Nanobody design against ribosomal protein L7Ae

The target is ribosomal protein L7Ae from Bacillaceae: MGKYLNLIGLAYRARKVSLGEDSILQDIRSRKATLVLIANDASGNTRKRLTDKCNSYDIPYRIVGSRQELSHALGKEDRVAVSVKDEGFAKKLMQLIND

The starting nanobody, numbered sequentially along its chain, is: QVQLQESGGGLVQAGGSLRLSCAASGGTISRYNMAWFRQAPGKAREFAAGIWSVFGVTDYEDSVKGRFTISRDNAKNTMYLQMNSLKPEDTAVYYCAADRRKNGRFKELIGEIPYWGKGTQVTVSS

Backbone model:
Amino acid sequence: MGKYLNLIGLAYRARKVSLGEDSILQDIRSRKATLVLIANDASGNTRKRLTDKCNSYDIPYRIVGSRQELSHALGKEDRVAVSVKDEGFAKKLMQLIND
Amino acid sequence: QVQLQESGGGLVQAGGSLRLSCAASGGTISRYNMAWFRQAPGKAREFAAGIWSVFGVTDYEDSVKGRFTISRDNAKNTMYLQMNSLKPEDTAVYYCAADRRKNGRFKELIGEIPYWGKGTQVTVSS
């Protein structure tokens, strides 16, 4: 299990993430999102909608993991993406994903 | 609008070091995601190292991790690539690149990057 997945779990328990496409899009539009993570097996439509919105609002994103891995890290089911709403978590996640 | 110029390339023996510079004009580098790409003869241009404007997070291709360090000096409006422990396989033209609008990883976005330098040759002899 990648170290970034453990950190996603911590960010969730700290109430620093949003789940669900509508909530994530709202976080992007309001610039509350500091990083958006998208599963590599997300549908083409979902990936395009989220990445286009991130680019429009200058929000970094990473396409990483699978729906199963993200859902497991969150203790949830059927999660395709996560919005991170904390700069400290976002910076560390980007570093772990890039390493 | 931003213009990029590389310098610092040259001939070096294997195991040696070089520092490449990418001076920017017409734009402030702290507002750009910036990267180094390289192209060996007869090969596709490939990502080597990147630095994002958000948080200053860096990324490296596996073949250069631990040997190359990307950095920037915002006061000089210049990005650097410190290349240590050079190998003949590092021989390539090195290009600096910049993009303000795309926020994914550079290696996934190479065809969409609008600003490129003219390149600087690095040759590593055995």

All structures and changes in binding described here are computed predictions, not laboratory measurements.

Round 1 makes two replacements in the binder, F55L/N103S. F55, in CDR2, rests on target helix residues E87, A90, K91 and M94. N103, in CDR3, lies against target I59 and Y61 and hydrogen-bonds through its backbone to target N55. Predicted binding is weaker than for the starting design. The variant has no reliable pose, and the loss cannot be assigned to either replacement.

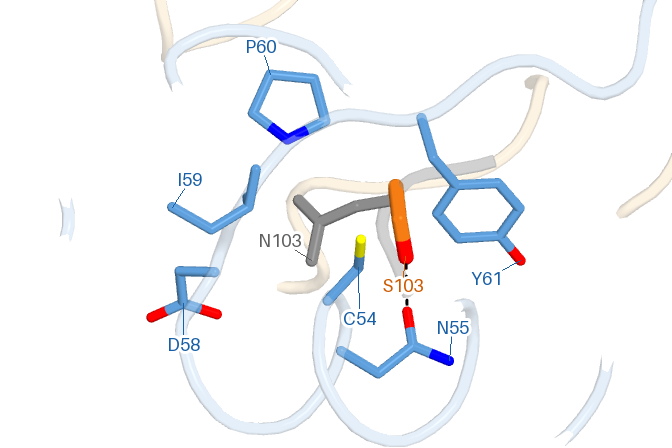
N103S is shown near target N55, I59 and Y61, with the old side chain gray, the new one orange and target residues blue. These views use one predicted model apiece and draw its polar contacts as dashes; the description keeps to bonds found in a majority of the models.

Round 2 tries F55N on the starting design, putting a small amide where the ring meets target A90 and M94. This is a poorer predicted binder. Its placement is uncertain, but asparagine probably covers too little of that nonpolar surface.

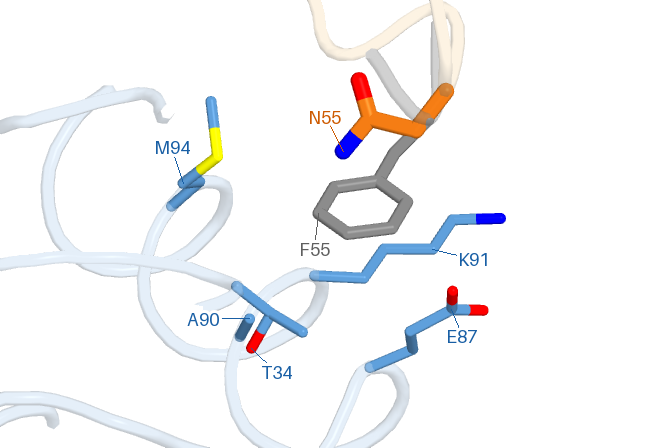
F55N is overlaid on the earlier design's pose, beside target E87, A90, K91 and M94.

Round 3, F55E, swaps the same ring for an acid near target E87 and K91. Predicted binding is reduced, and the starting design remains the running best. No dependable pose emerges; any attraction to target K91 presumably fails to repay the lost ring and the charge placed near E87.

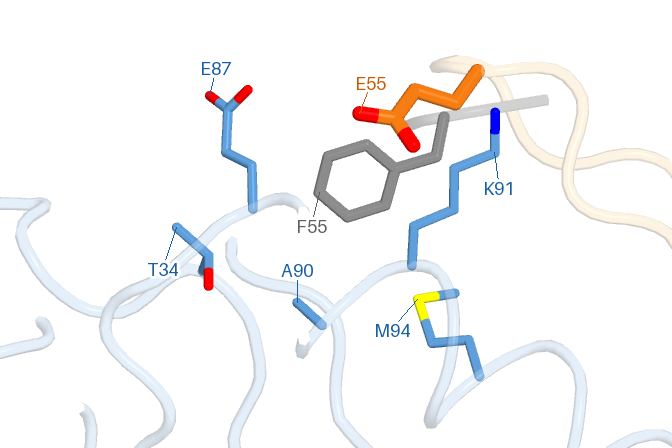
F55E is overlaid on the earlier design's pose, beside target E87, K91 and M94.

Round 4 combines W52Y/G104L. In CDR2, W52 only grazes target R62 and N98, while G104 in CDR3 brushes target Y61 and R62. The modelled interface improves, and both replacements enter the running best. Y52 just reaches target N98, and L104 has no persistent contact. Nearby, binder V54 picks up target M94, and the backbone of binder T58 bonds to target Q95. CDR2 may be seated better, though neither replacement can be credited alone.

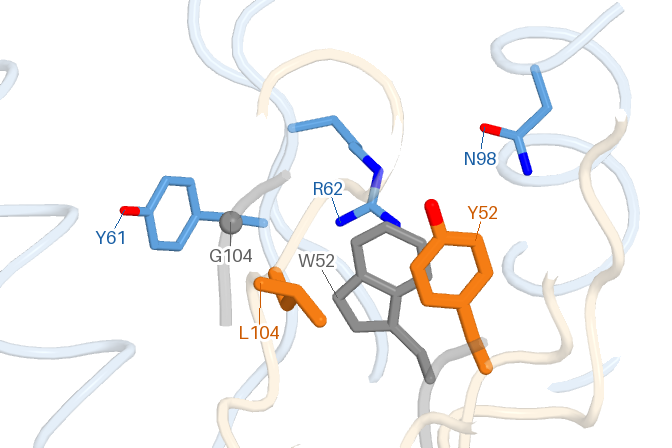
W52Y/G104L is shown with target Y61, R62 and N98.

Round 5 introduces V57E in CDR2, where the valine sits against target M94 and Q95. Predicted binding is much weaker. There is no trustworthy pose to inspect, but burying a carboxylate against methionine is likely to be costly.

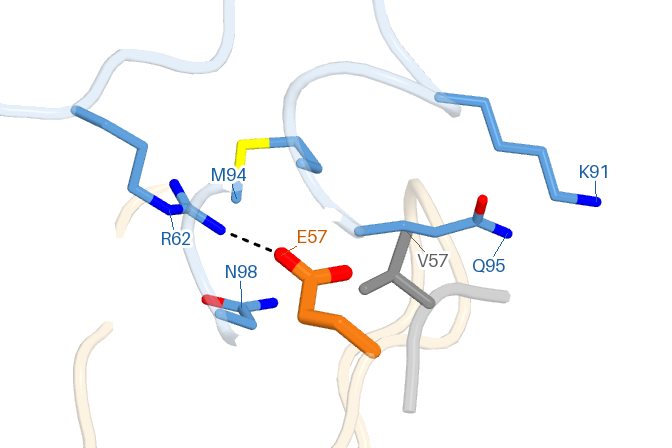
V57E is shown with target K91, M94 and Q95.

Round 6, F55M, offers a flexible hydrophobic chain in place of the ring on target E87, A90, K91 and M94. The modelled interface deteriorates sharply, leaving no clear pose. Hydrophobicity alone seems insufficient here, and the flat aromatic face may be what matters.

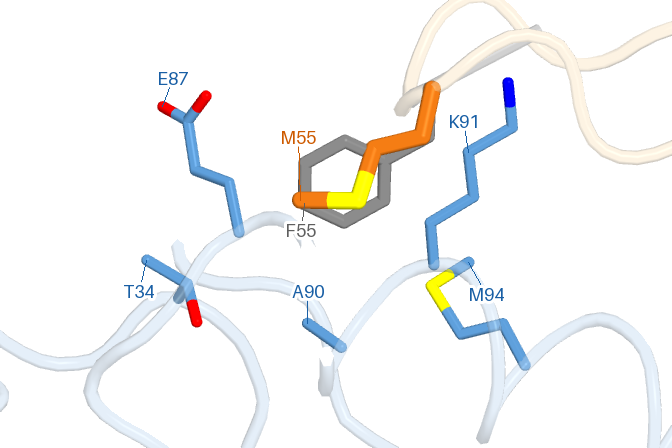
F55M is shown with target E87, A90, K91 and M94.

Round 7 tests V57F/L109W. V57 touches target M94 and Q95, whereas L109 in CDR3 has no regular partner on the target. The pair is expected to reduce affinity greatly, and the binder cannot be placed with confidence. Phenylalanine may crowd the target helix, or tryptophan may disturb CDR3.

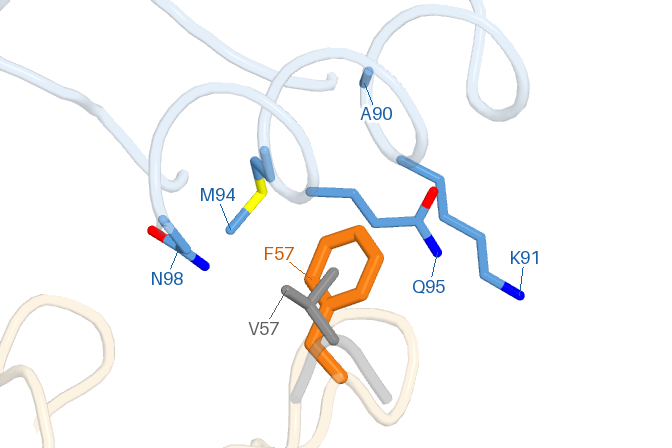
V57F is shown with target K91, M94 and Q95.

Round 8 makes T58I in CDR2, at a residue whose backbone hydrogen-bonds to target Q95 and N98. Predicted binding is reduced. I58 keeps no steady contact, and binder D59 comes away from target N98. Since the lost bonds involve the backbone, the side chain probably acts indirectly, by shifting this stretch of the binder.

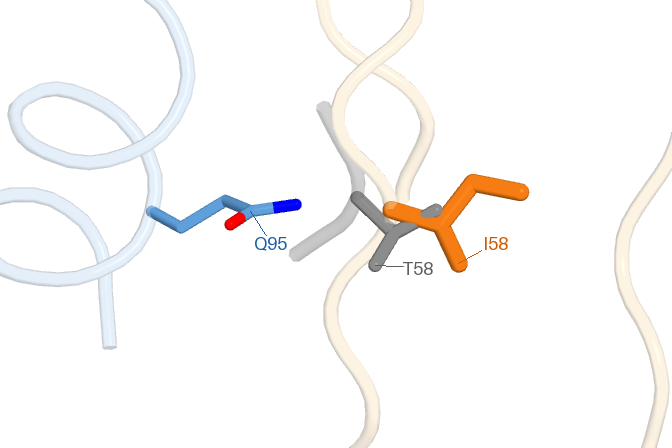
T58I is shown with target Q95.

Round 9, Y52I, puts a branched aliphatic residue in place of the tyrosine that skims target N98. The result is a far poorer predicted binder, without a settled pose. So light a contact does not explain so large a loss; the tyrosine may help shape the binder's loops.

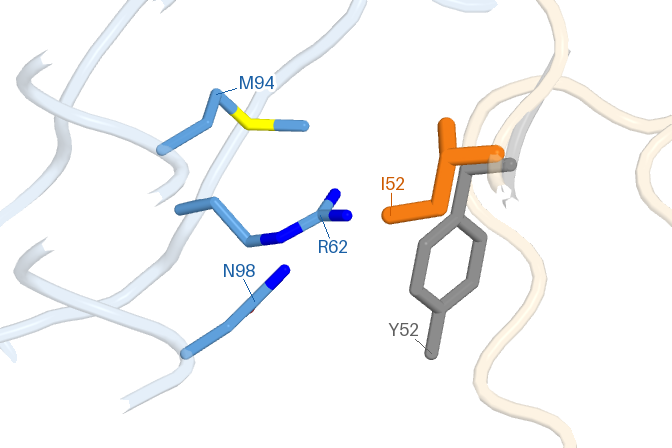
Y52I is shown with target R62, M94 and N98.

Round 10 pairs V57P/D59E in CDR2, altering the valine on target M94 and Q95 and the aspartate on target N98. Predicted binding is greatly reduced, and the pose is unresolved. Proline could distort the backbone, although its effect is not separated from that of the longer acid.

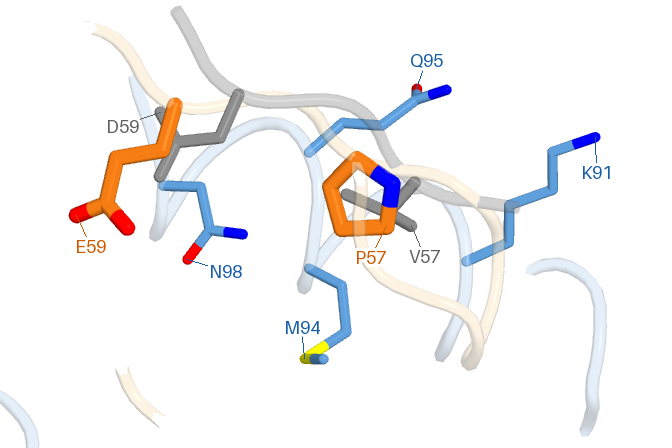
V57P/D59E is shown with target M94, Q95 and N98.

Round 11 tries N103L. In the running best, this asparagine hydrogen-bonds to target N55 and the backbone of target Y61, and leans on target P60 and Y61. The modelled interface deteriorates severely, with no reliable placement. Leucine is similar in size but has no side-chain hydrogen bonding, which suggests that the amide helps locate CDR3.

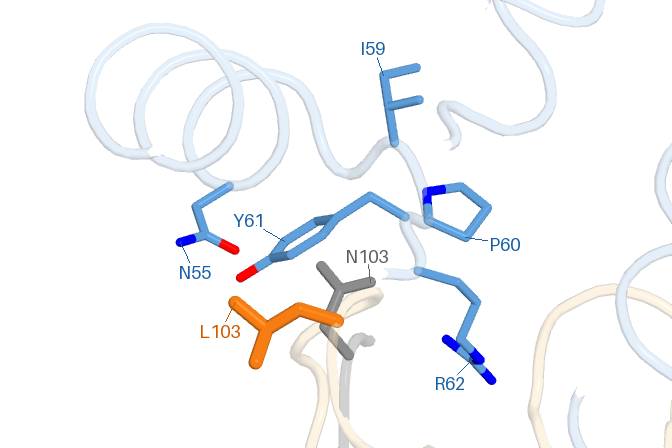
N103L is shown with target N55, P60 and Y61.

Round 12, Y52F, removes only the hydroxyl from the tyrosine at the edge of target N98. Predicted binding is much weaker. The hydroxyl appears important, though without a credible pose its role is unclear.

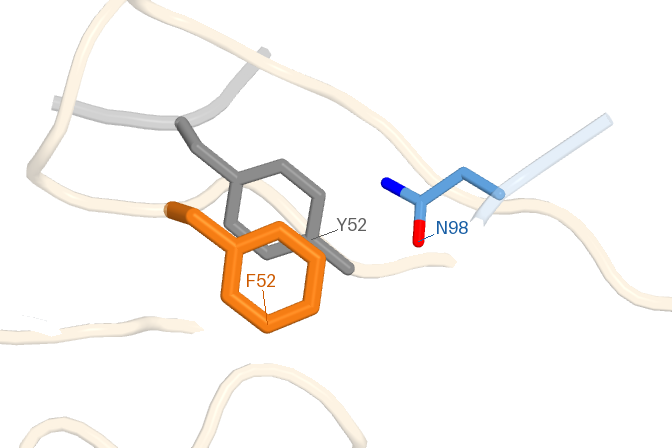
Y52F is shown with target N98.

Round 13, Y52R, exchanges that same tyrosine beside target N98 for a long, positive side chain. This is expected to reduce affinity substantially. The pose is again uncertain, but hydrogen-bonding groups on a flexible, charged chain apparently cannot stand in for the phenol.

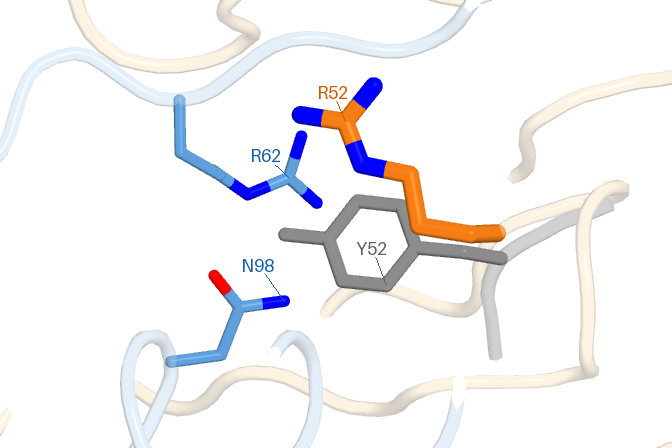
Y52R is shown with target R62 and N98.

Round 14, F55Y, adds a hydroxyl to the ring lying on target E87, A90, K91 and M94. Predicted binding is stronger, and F55Y joins W52Y/G104L in the running best. The tyrosine preserves those contacts and adds a hydrogen bond to the backbone of target T34. The likely advantage is a polar anchor gained without giving up the aromatic face, which every earlier replacement here removes.

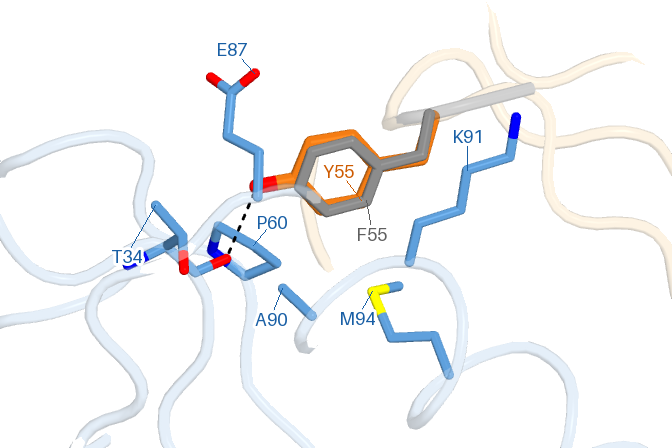
F55Y is shown with target T34, E87, A90, K91 and M94.

Round 15 places S53R in CDR2, where the serine has no lasting contact with the target. Predicted binding is essentially unchanged, so the running best keeps serine. Arginine finds no steady partner either, probably because this position lies clear of the interface.

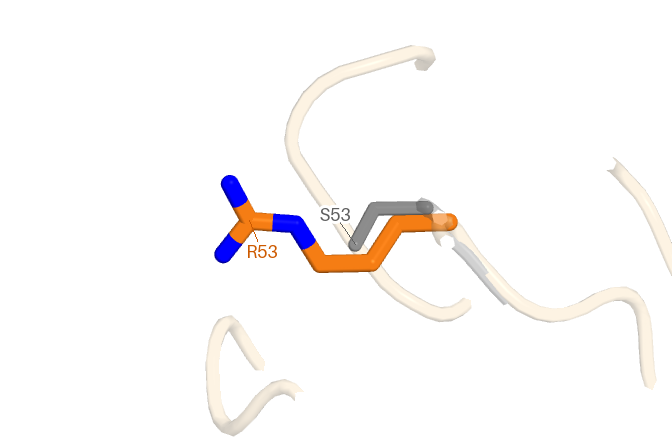
S53R is shown, with no target residue near enough to draw.

Round 16, V54S, makes the CDR2 residue against target P60 smaller and more polar. This is a better predicted binder and becomes the running best. S54 touches both target P60 and M94, while binder Y52 settles onto target N98, Y55 onto target T34 and V57 onto target K91. In exchange, binder T58 loses its backbone bonds to target Q95 and N98, and binder D59 leaves N98. The smaller residue may let the tip of CDR2 sit closer as the stretch after it lifts away.

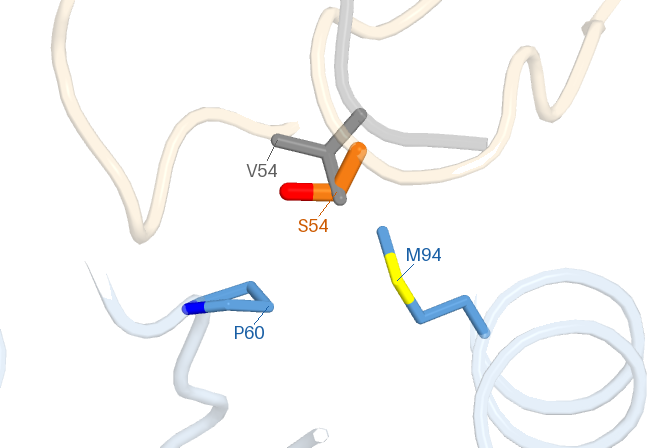
V54S is shown with target P60 and M94.

Round 17 combines Y55F/K102G. Y55 bonds to the backbone of target T34 and covers the neighbouring helix. K102, in CDR3, runs along target D58, I59, P60 and Y61, and its backbone hydrogen-bonds to the Y61 backbone and to target R62. Predicted binding is far weaker. F55 keeps the packing but lacks the hydrogen bond, and G102 retains only the bond to R62. Binder V57 also loses target M94, and binder R105 its bond to the backbone of target I97. New salt bridges from binder R31 and R100 to target D58 apparently do not compensate, nor does separating binder D59 from the like-charged target D99. Both replacements may contribute.

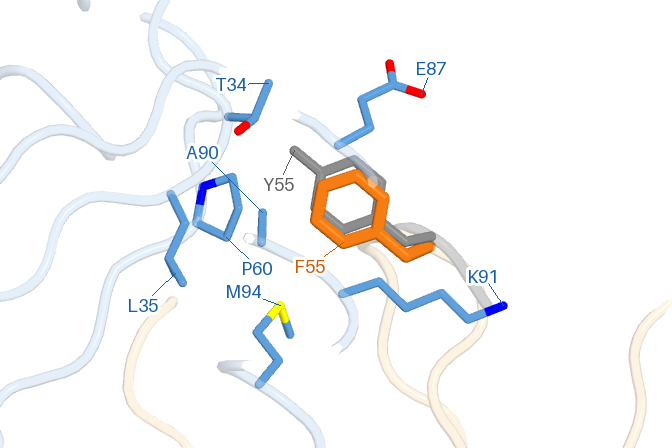
Y55F is shown with target T34, E87, A90, K91 and M94.

Round 18, K102L, puts a branched, uncharged side chain in place of the lysine lying along target D58 to Y61. Predicted binding is improved, and the replacement is carried forward. Leucine keeps the packing and backbone bonds of the lysine, and binder R105 gains contact with target N98. This site seems to call for nonpolar bulk more than positive charge, despite the nearby target D58.

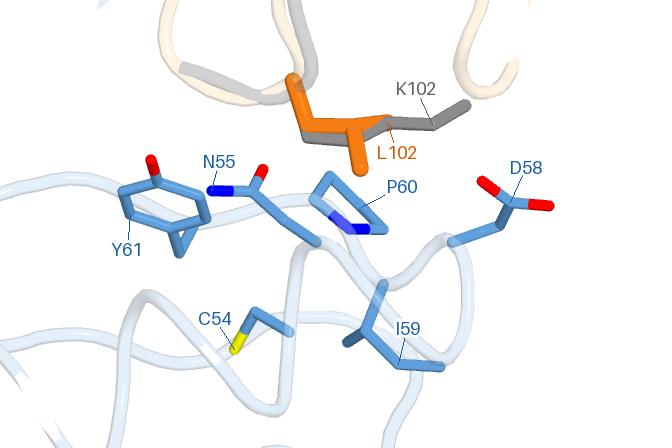
K102L is shown with target D58, I59, P60 and Y61.

Round 19, Y52N, shortens the residue that now rests on target N98. The modelled interface deteriorates markedly. N52 only brushes target R62 and M94, while binder S54 loses target M94 and binder Y55 its packing against target T34. Binder T58 and D59 regain target N98, D59 moves away from target D99, and binder N103 bonds to target N55, yet these gains fall short. The tyrosine probably supports the close fit of the CDR2 tip.

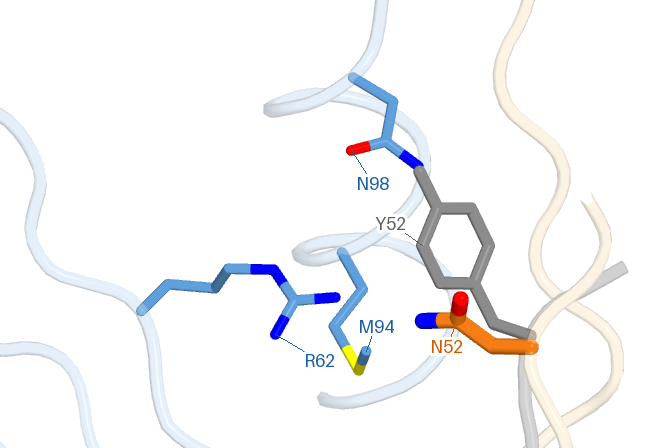
Y52N is shown with target R62, M94 and N98.

The best design overall carries W52Y/V54S/F55Y/K102L/G104L. It is a far better predicted binder than the start, with a confidently modelled interface, and its sequence is: QVQLQESGGGLVQAGGSLRLSCAASGGTISRYNMAWFRQAPGKAREFAAGIYSSYGVTDYEDSVKGRFTISRDNAKNTMYLQMNSLKPEDTAVYYCAADRRLNLRFKELIGEIPYWGKGTQVTVSS

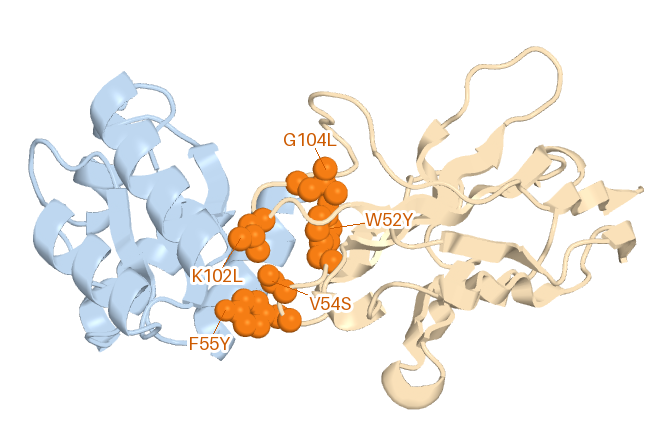
The whole final complex is shown with the target pale blue, the binder pale orange and the side chains that differ from the start as orange spheres.

The predictions favor a binder that fits CDR2 closely against the target helix around K91 and M94. Binder position 55 does best with tyrosine, its ring on the helix and its hydroxyl available to the backbone of target T34. Position 52 also favors tyrosine, against target N98, over isoleucine, phenylalanine, arginine or asparagine. A small serine suits position 54, beside target P60 and M94, and a compact, nonpolar valine suits position 57.

In CDR3, the predictions favor leucine at 102, lying along target D58 to Y61 with its backbone bonded to Y61 and R62, and asparagine retained at 103. Binder L104 bonds through its backbone to target R62, though its side chain's value is untested alone, and binder R105 lies against target R62, I97 and N98. Salt bridges from binder R31 to target D58 and from binder K107 to target D99 round out the modelled interface. The changes to avoid in the binder are removing the ring at 55 or the hydroxyl at 52, and putting glutamate at 57, isoleucine at 58 or leucine at 103. Phenylalanine or proline at 57 and glycine at 102 also look unfavorable, although each is seen only alongside another replacement.